The starting design is a 68-residue minibinder that rests its first and third helices against a bacterial SpoU rRNA methylase family protein.

Target sequence: MFSEKKFLATKETSKYKRLAELLRVIILQLGDDVPRARREFETYAEWMKLPAEETLVGKNQAQMIDLYKTFRTRAGLGFERDVYLEQEPGDREVANEKPIQFAVLVHNLRSAFNVGSIIRSTDCFGLEGVHLSGYSCSPDHVTVKSAARGCQEWIPIKRWEDPFDCINWHKENGYEIIALETGEDIPDINKVTWPEKGLIILGNEELGIAPEIMAATTMKVTIPMAGRKASMNVAGAFAIMAFKIRSSYSA

Starting binder sequence: PSEAEIANRIRLGREGERVVKAIADNKDFLTPEEQEAILSEALRRGKAAGASEATLEYNRQLFEVLTR

Backbone model:
């Protein structure tokens, strides 16, 4: 902790940088540092004579995040890719419920936006994680990050050179290998009994699931379409499927 | 079909997919004629080794999608 004289002699940008660093510790509840970070923040805020609306008094986490962004801006710092800065107002510190034993393998998905949307849905519905293979975009891709809205930092993501290593591991561990399919004989998603463990397979937006991977599936489901289109966007279809699976656990 | 035959067909499908990805990753250094020649040879070898027609067609279509 700086002395009053030393702290007040620093540049205004450095003062706000330090305040933002202390807010980060408090917002993220980084263990034993939180009480010290609160005292230090309050001391500096008092020395700087900050207005009451720029102190910690009466603030919830969302209000502290807004203050953090304000102080980052005053420090001359942009919105950097800090995993802690990607948390938006209303986001939880920890998941609302434990993950269910469902994961998704995304093989040869071309759209980085769709990869990011699948990551976000995986977090939203509390699935185990995302597996990537083939041509599918990395979670480091800027469009993936933009669509995932920080969820890429909260869920497990693993890339596989061989999709069959992923599939075989899951089979050996009791997972059903589940594909979305169209067809008259494919069970309606509203009428299936979901297994305890599942690996959902998603494929290329135009070609679907590779034949060898489709041959390795153990369960198929369909989303009934009421309109004229025979299929829907793969990320949207996944979100519907994840919702139905999560809902079966709420009963 | 035996377990060995099934495993071989899976291996051949994956090898074809790897060739398609390699073409796509290097398409700026290959003419369209070179790309097609590499693909055609991979499909021919896969067929001769026992890859299914569905696998060969998927790999050809994947090539078209990725090199478009």
């Amino acid at each position: 902790m700086f002395s009053e004289k030393k702290f007040l002699a620093t540049k205004e940008t450095s003062k706000y940088k330090r305040l933002a660093e202390l807010l980060r510790v408090i917002i993220l509840q980084l263990g034993d540092d939180v009480p010290r970070a609160r005292r230090e923040f309050e001391t500096y805020a008092e020395w700087m004579k900050l207005p009451a609306e720029e102190t910690l008094v009466g603030k919830n986490q969302a209000q502290m995040i807004d203050l953090y962004k304000t102080f980052r801006t005053r420090a001359g710092l942009g919105f950097e890719r800090d995993v802690y800065l990607e948390q938006e107002p209303g986001d939880r510190e920890v998941a609302n419920e434990k993950p269910i034993q469902f994961a998704v393998l995304v093989h040869n998905l071309r759209s980085a936006f769709n990869v990011g949307s699948i990551i976000r849905s995986t977090d939203c519905f509390g699935l185990e994680g995302v597996h990537l293979s083939g041509y599918s975009c990395s979670p480091d891709h800027v469009t993936v990050k933009s669509a995932a809205r920080g969820c890429q930092e909260w869920i497990p993501i693993k890339r596989w050179e061989d999709p069959f290593d992923c599939i075989n591991w899951h089979k050996e561990n009791g997972y059903e290998i589940i594909a979305l399919e169209t067809g008259e004989d494919i069970p309606d998603i509203n009428k299936v009994t979901w297994p305890e463990k599942g690996l959902i397979i998603l494929g290329n937006e135009e070609l679907g699931i590779a034949p060898e991977i489709m041959a390795a599936t153990t369960m198929k489901v369909t989303i009934p379409m009421a309109g004229r289109k025979a299929s829907m966007n793969v990320a949207g279809a996944f979100a519907i499927m994840a919702f139905k699976i999560r809902s079966s656990y709420s009963a | 079909p035996s377990e060995a035959e099934i495993a071989n067909r899976i291996r051949l499908g994956r090898e074809g997919e790897r060739v398609v990805k390699a073409i796509a990753d290097n398409k700026d250094f290959l003419t369209p004629e070179e790309q097609e020649a590499i693909l055609s040879e991979a499909l021919r070898r896969g067929k001769a080794a026992g890859a299914s027609e569905a696998t060969l067609e998927y790999n050809r279509q994947l090539f078209e999608v990725l090199t478009r």

Every structure and binding effect described here is computed, not measured.

On the binder's first helix, Ile10 and Arg14 lie against target Phe164, Glu17 hydrogen-bonds to target His107 and Asn108, and Lys21 meets target Tyr135. On the third, Tyr58, Gln61, Leu62 and Val65 gather around target Leu207.

What happens when binder Arg14 is mutated to Asn? The arginine touches target Phe164 and forms a salt bridge with Asp162. The mutation is predicted to be neutral and is not kept. Asparagine hydrogen-bonds to the backbone of target Glu161 and touches Pro163, which, with new contacts elsewhere on the helix, may offset the lost bridge.

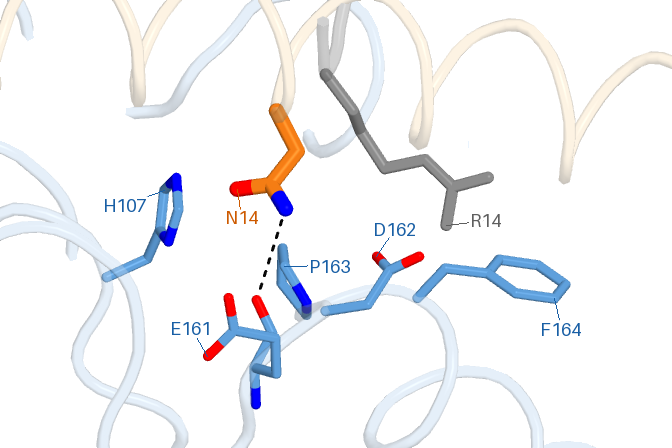
Arg14 to Asn, with the old side chain in gray, the new one in orange and target residues, including Glu161, Asp162 and Pro163, in blue. Here and below, any dashes link polar atoms that lie close in one sampled model; the discussion ignores those that don't recur across predictions.

How does Gly13 to Phe fare? This glycine on the binder's first helix only grazes target Glu212. The candidate comes out ahead in the prediction and becomes the working design. The binder shifts, and the ring settles against target Phe164, Ala210, Glu212 and Ile213, probably covering a largely nonpolar patch that glycine leaves open.

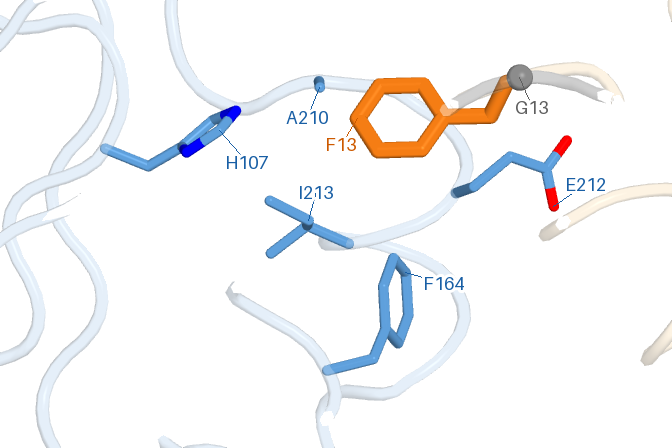
Gly13 to Phe beside target Phe164, Ala210, Glu212 and Ile213.

What about binder Ile10 to Met? The isoleucine leans on target Phe164. Computed binding goes down, so isoleucine stays. Methionine touches the same ring, and polar contacts appear elsewhere, so the contacts do not explain the loss.

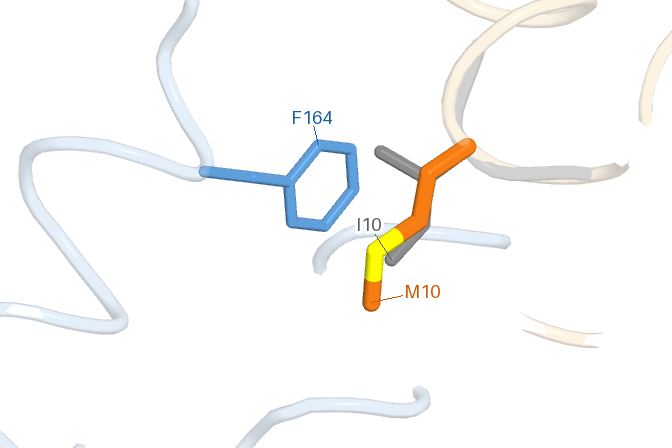
Ile10 to Met near target Phe164, with the old binder laid onto the new pose.

What is the effect of Phe13 to Tyr? The binder's phenylalanine sits against target Phe164, Ala210, Glu212 and Ile213. The candidate ranks about the same, and phenylalanine remains. Tyrosine keeps those contacts and adds a hydrogen bond to target His107, which may only repay the cost of taking its hydroxyl out of water.

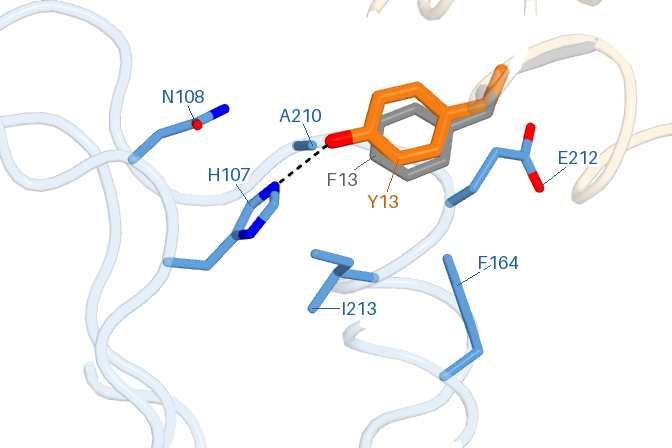
Phe13 to Tyr among target His107, Phe164 and Ile213.

And binder Arg14 to Lys? In the working design, the arginine pairs with target Asp162. Computed binding hardly moves, and arginine is retained. Lysine makes the same salt bridge, so either positive side chain seems to serve.

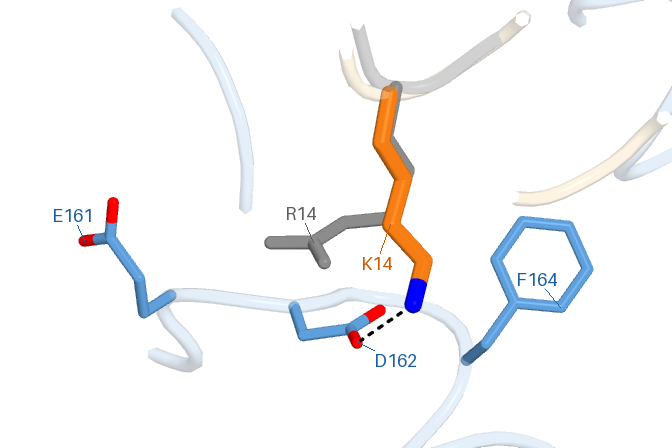
Arg14 to Lys near target Glu161, Asp162 and Phe164.

What comes of combining Phe13 to Leu, Ala37 to Arg and Leu39 to Phe? Binder Phe13 covers the patch around target Phe164, while the other two, on the second helix, have no lasting target contact. The predicted loss is large, and the binder cannot be placed reliably. Leucine may fill the patch poorly, or the other mutations may disturb the fold.

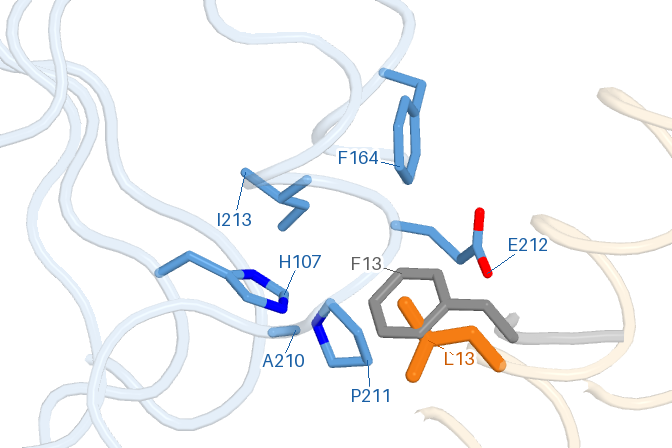
Phe13 to Leu beside target Phe164, Ala210 and Ile213.

What does Glu17 to Ile do? The binder's glutamate hydrogen-bonds to target His107 and Asn108. The mutation is predicted to be strongly deleterious, leaving no dependable bound arrangement. An isoleucine side chain cannot form hydrogen bonds, which probably leaves these polar target groups without a partner.

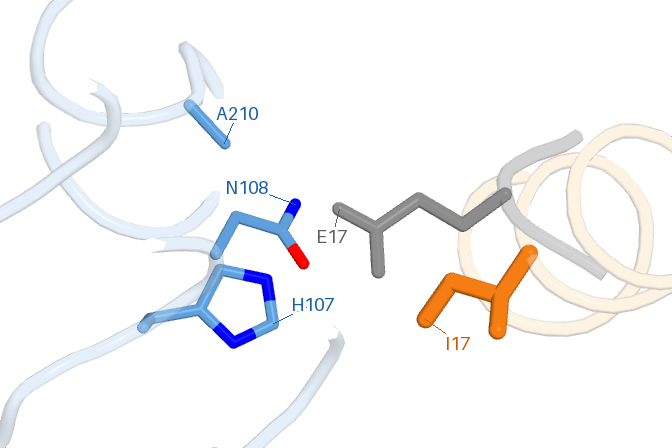
Glu17 to Ile near target His107 and Asn108, with the variant laid onto the earlier pose.

How do Ser52 to Asn, Thr55 to His and Tyr58 to Val fare together? Binder Ser52, in a loop, brushes target Glu212, and Thr55 hydrogen-bonds to it. Binder Tyr58 hydrogen-bonds to target Asn108 and lies across Leu207, Ala210 and Pro211. The candidate ranks far worse, and its placement is uncertain. Losing the tyrosine is a plausible cause, though the mutations cannot be separated here.

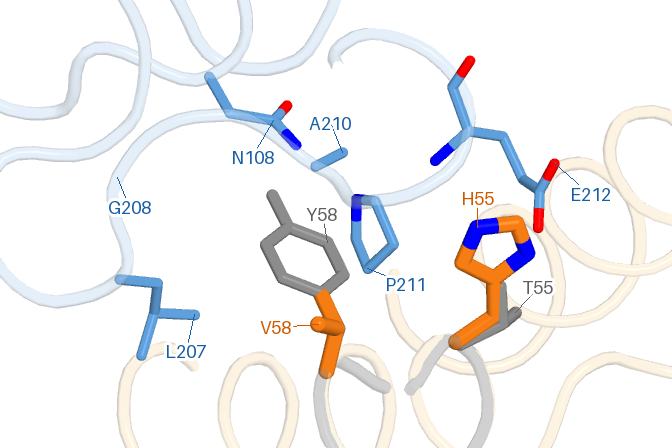
Tyr58 to Val and Thr55 to His, laid onto the earlier pose near target Asn108, Leu207 and Glu212.

What about Tyr58 to Ser alone? The binder's tyrosine reaches from target Pro211 to Asn108. The result is a predicted loss. Serine keeps only the Pro211 contact and seems too short to replace the ring and its hydroxyl, even though binder Leu62 now touches target Asn108.

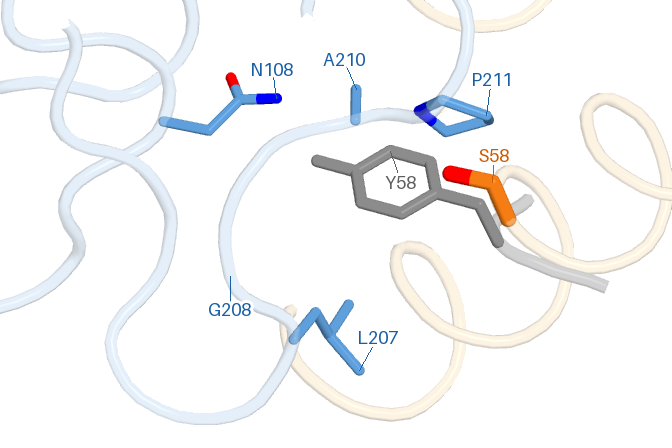
Tyr58 to Ser beside target Asn108, Leu207 and Pro211.

Where does Glu17 to Tyr lead? It replaces the binder's hydrogen-bonding partner for target His107 and Asn108. The candidate comes out behind in the prediction. Tyrosine rests on target Tyr135 without making either bond, and binder Arg14 loses its packing against target Asp162. As with isoleucine, the missing carboxylate is the likely problem.

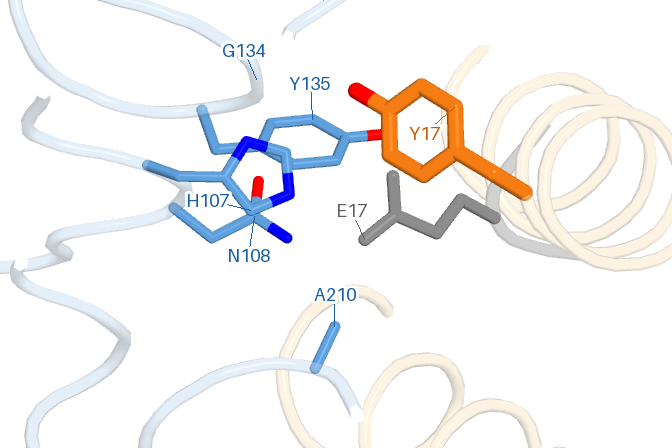
Glu17 to Tyr near target His107, Asn108 and Tyr135.

What if Arg14 to Asn, Glu17 to Asp and Tyr58 to Arg come together? These binder residues engage, respectively, target Asp162, the His107 and Asn108 pair, and Asn108 with the surface around Leu207. Computed binding goes down. Asn14 hydrogen-bonds to target Asp162, Asp17 keeps the glutamate's partners, and Arg58 trades the Asn108 bond for bonds to the backbone of target Leu207 and Gly208. Binder Ala54 also leaves target Pro211, but no single mutation can be blamed.

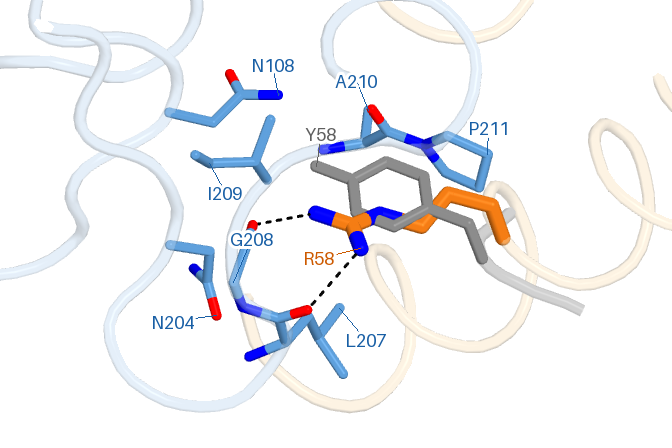
Tyr58 to Arg beside target Asn108, Leu207 and Gly208.

How does a candidate with Phe13 to Arg, Tyr58 to Ile and Val65 to Leu compare? Both binder rings touch target Ala210 and its neighbors, while Val65 meets target Leu207 and Arg110, with a backbone hydrogen bond to the latter. It falls far behind in the prediction, with no trustworthy placement. Removing both rings may strip away too much packing.

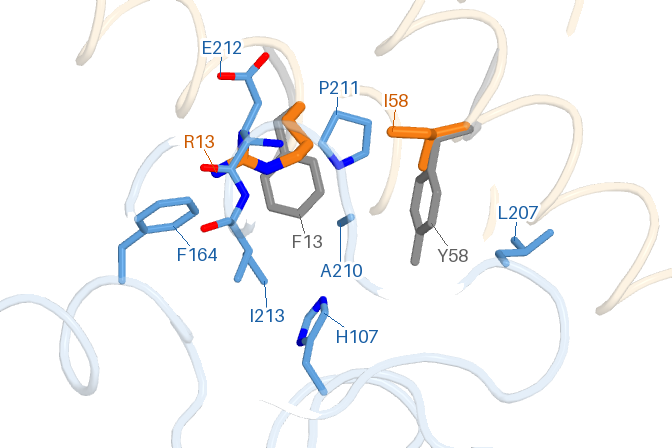
Phe13 to Arg and Tyr58 to Ile, laid onto the earlier pose near target Phe164, Leu207 and Ala210.

What follows from Phe13 to Tyr, Ala54 to Val and Arg68 to His? Binder Phe13 occupies the target's Phe164 patch, Ala54 touches target Pro211, and the terminal Arg68 forms a salt bridge with target Glu206. Computed binding drops sharply, and the binder's position is unresolved. Since Tyr13 alone is neutral, suspicion falls on crowding at position 54, loss of the bridge, or both.

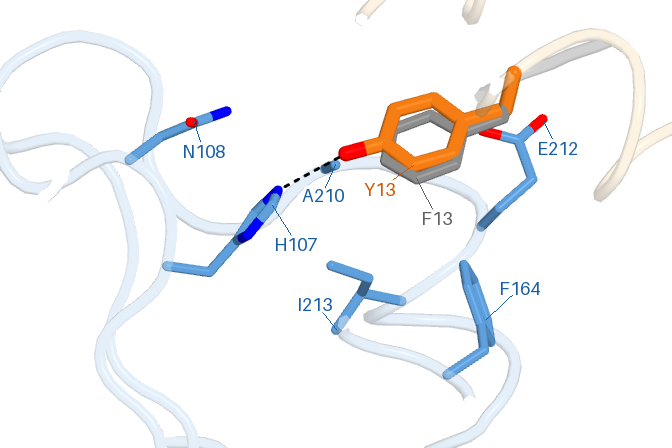
Phe13 to Tyr near target His107, Phe164 and Glu212.

What about Lys21 to Tyr with Ala54 to Ile and Thr55 to Arg? Binder Lys21 touches target Tyr135, Ala54 meets target Pro211, and Thr55 hydrogen-bonds to target Glu212. The combination ranks far worse and yields no convincing complex. Bulkier side chains may keep the helices from seating, though this candidate cannot show which is responsible.

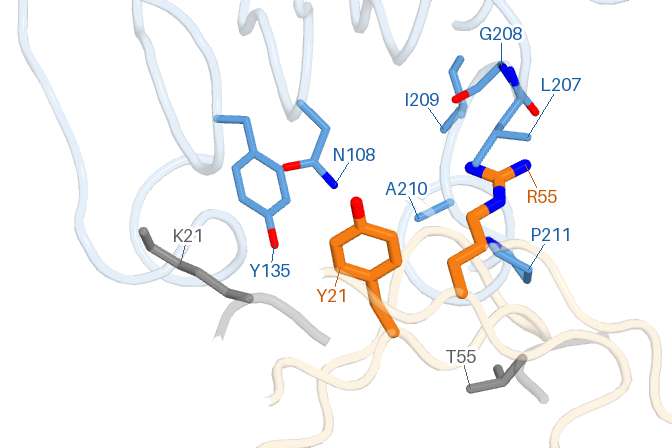
Lys21 to Tyr and Thr55 to Arg, laid onto the earlier pose near target Tyr135 and Pro211.

What does Lys21 to Tyr do by itself? The binder's lysine contacts only target Tyr135. The predicted gain is large, and Tyr21 joins Phe13 in the working design. The ring fits against target Asn108, Gly134 and Tyr135 and hydrogen-bonds to Asn108, while binder Arg14 gains contacts with target Glu161 and Pro163. A broad ring with a polar tip seems to suit these loops, which points to the mutations at 54 and 55 as the source of the previous loss.

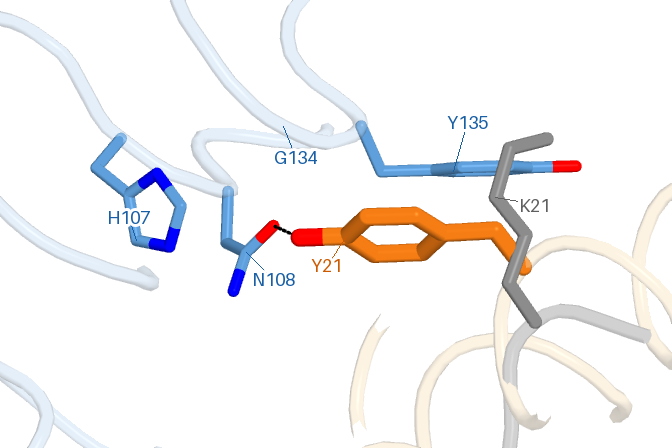
Lys21 to Tyr beside target Asn108, Gly134 and Tyr135.

How do Pro1 to Met, Ile10 to Arg and Asn59 to Leu fare? Of these binder residues, only Ile10 steadily touches the target, at Phe164. The set is predicted to be beneficial, and all three enter the working design. Arg10 still lies on Phe164 but approaches the like-charged target Lys171, binder Arg14 loses its bridge to target Asp162, and Met1 and Leu59 make no lasting contact. These contacts leave the gain unexplained.

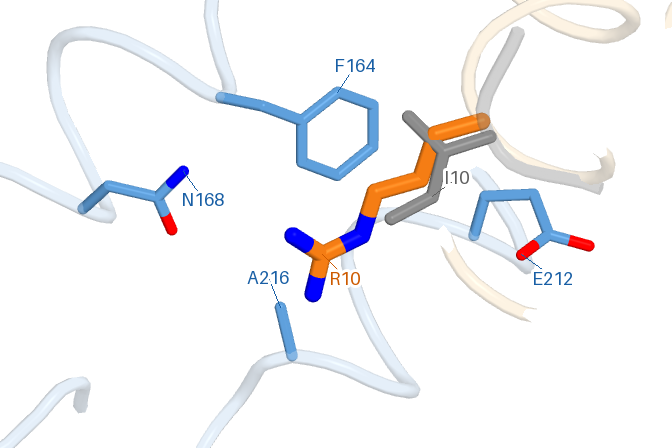
Ile10 to Arg near target Phe164, Asn168 and Glu212.

What is the effect of Tyr58 to Val on its own? The binder's tyrosine still bonds to target Asn108 and covers Leu207, Ala210 and Pro211. Computed binding goes down steeply. Valine keeps Ala210 and Pro211 but, like serine, misses Asn108 and Leu207, the probable reason for the loss. Binder Lys27 also comes near target Arg110, which may add repulsion.

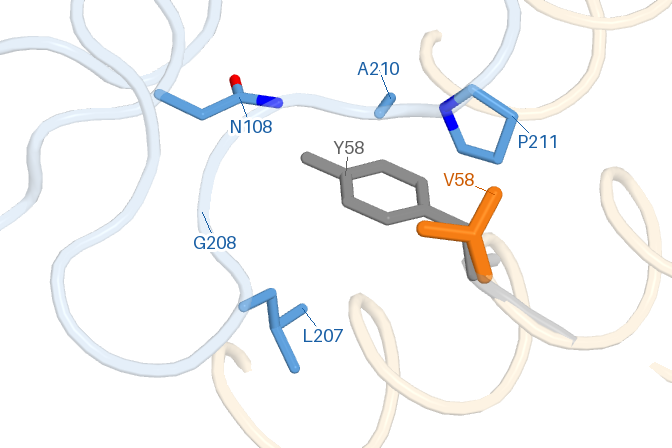
Tyr58 to Val beside target Asn108, Leu207, Ala210 and Pro211.

What happens with Ala4 to Glu? This alanine, early in the binder's first helix, has no regular contact with the target. The prediction is essentially unchanged, and alanine stays. Glutamate finds no steady partner either, presumably because it sits outside the interface.

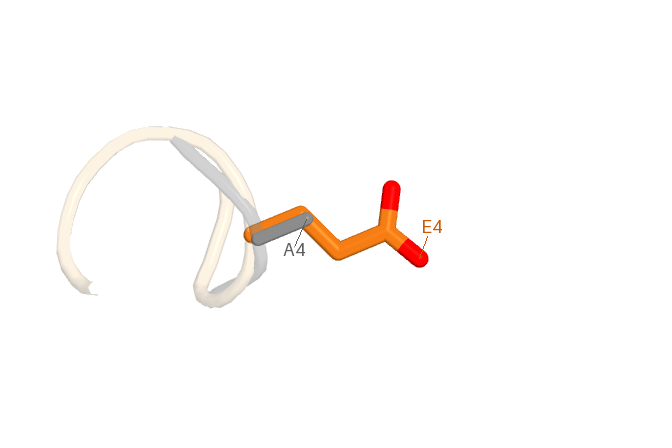
Ala4 to Glu, with no target residue close enough to be drawn.

Which design is best overall? It carries Gly13 to Phe, Lys21 to Tyr, Pro1 to Met, Ile10 to Arg and Asn59 to Leu. It ranks far better than the start, and its interface is predicted with confidence.

Final binder sequence: MSEAEIANRRRLFREGERVVYAIADNKDFLTPEEQEAILSEALRRGKAAGASEATLEYLRQLFEVLTR

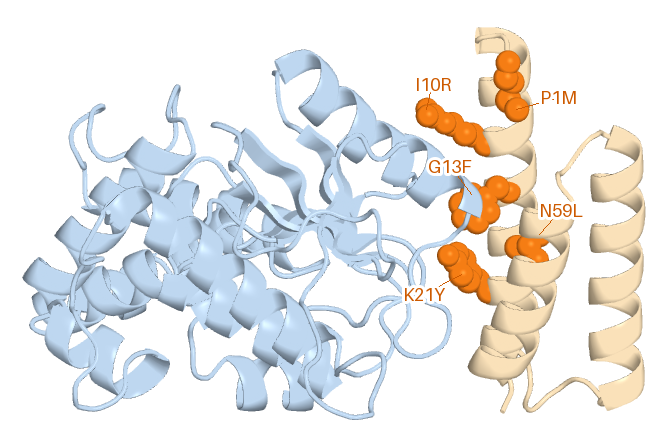
The final complex, with the target in pale blue, the binder in pale orange and side chains that differ from the start as orange spheres.

What does this target want from a binder? The predictions favor three aromatic side chains: Phe or Tyr at binder position 13 against target Phe164 and Ile213, Tyr21 against target Gly134 and Tyr135, and Tyr58 across target Leu207, Ala210 and Pro211. They also favor hydrogen bonds to target Asn108, supplied by Tyr21, Tyr58 and Glu17, whose carboxylate also reaches target His107. Binder position 14 is more tolerant, accepting Lys or Asn with little predicted change.

The predictions argue against short side chains at binder position 58 and against trading the acid at 17 for Ile or Tyr. Larger residues at 54 and 55, beside target Pro211 and Glu212, also look risky, although that evidence comes only from combined mutations.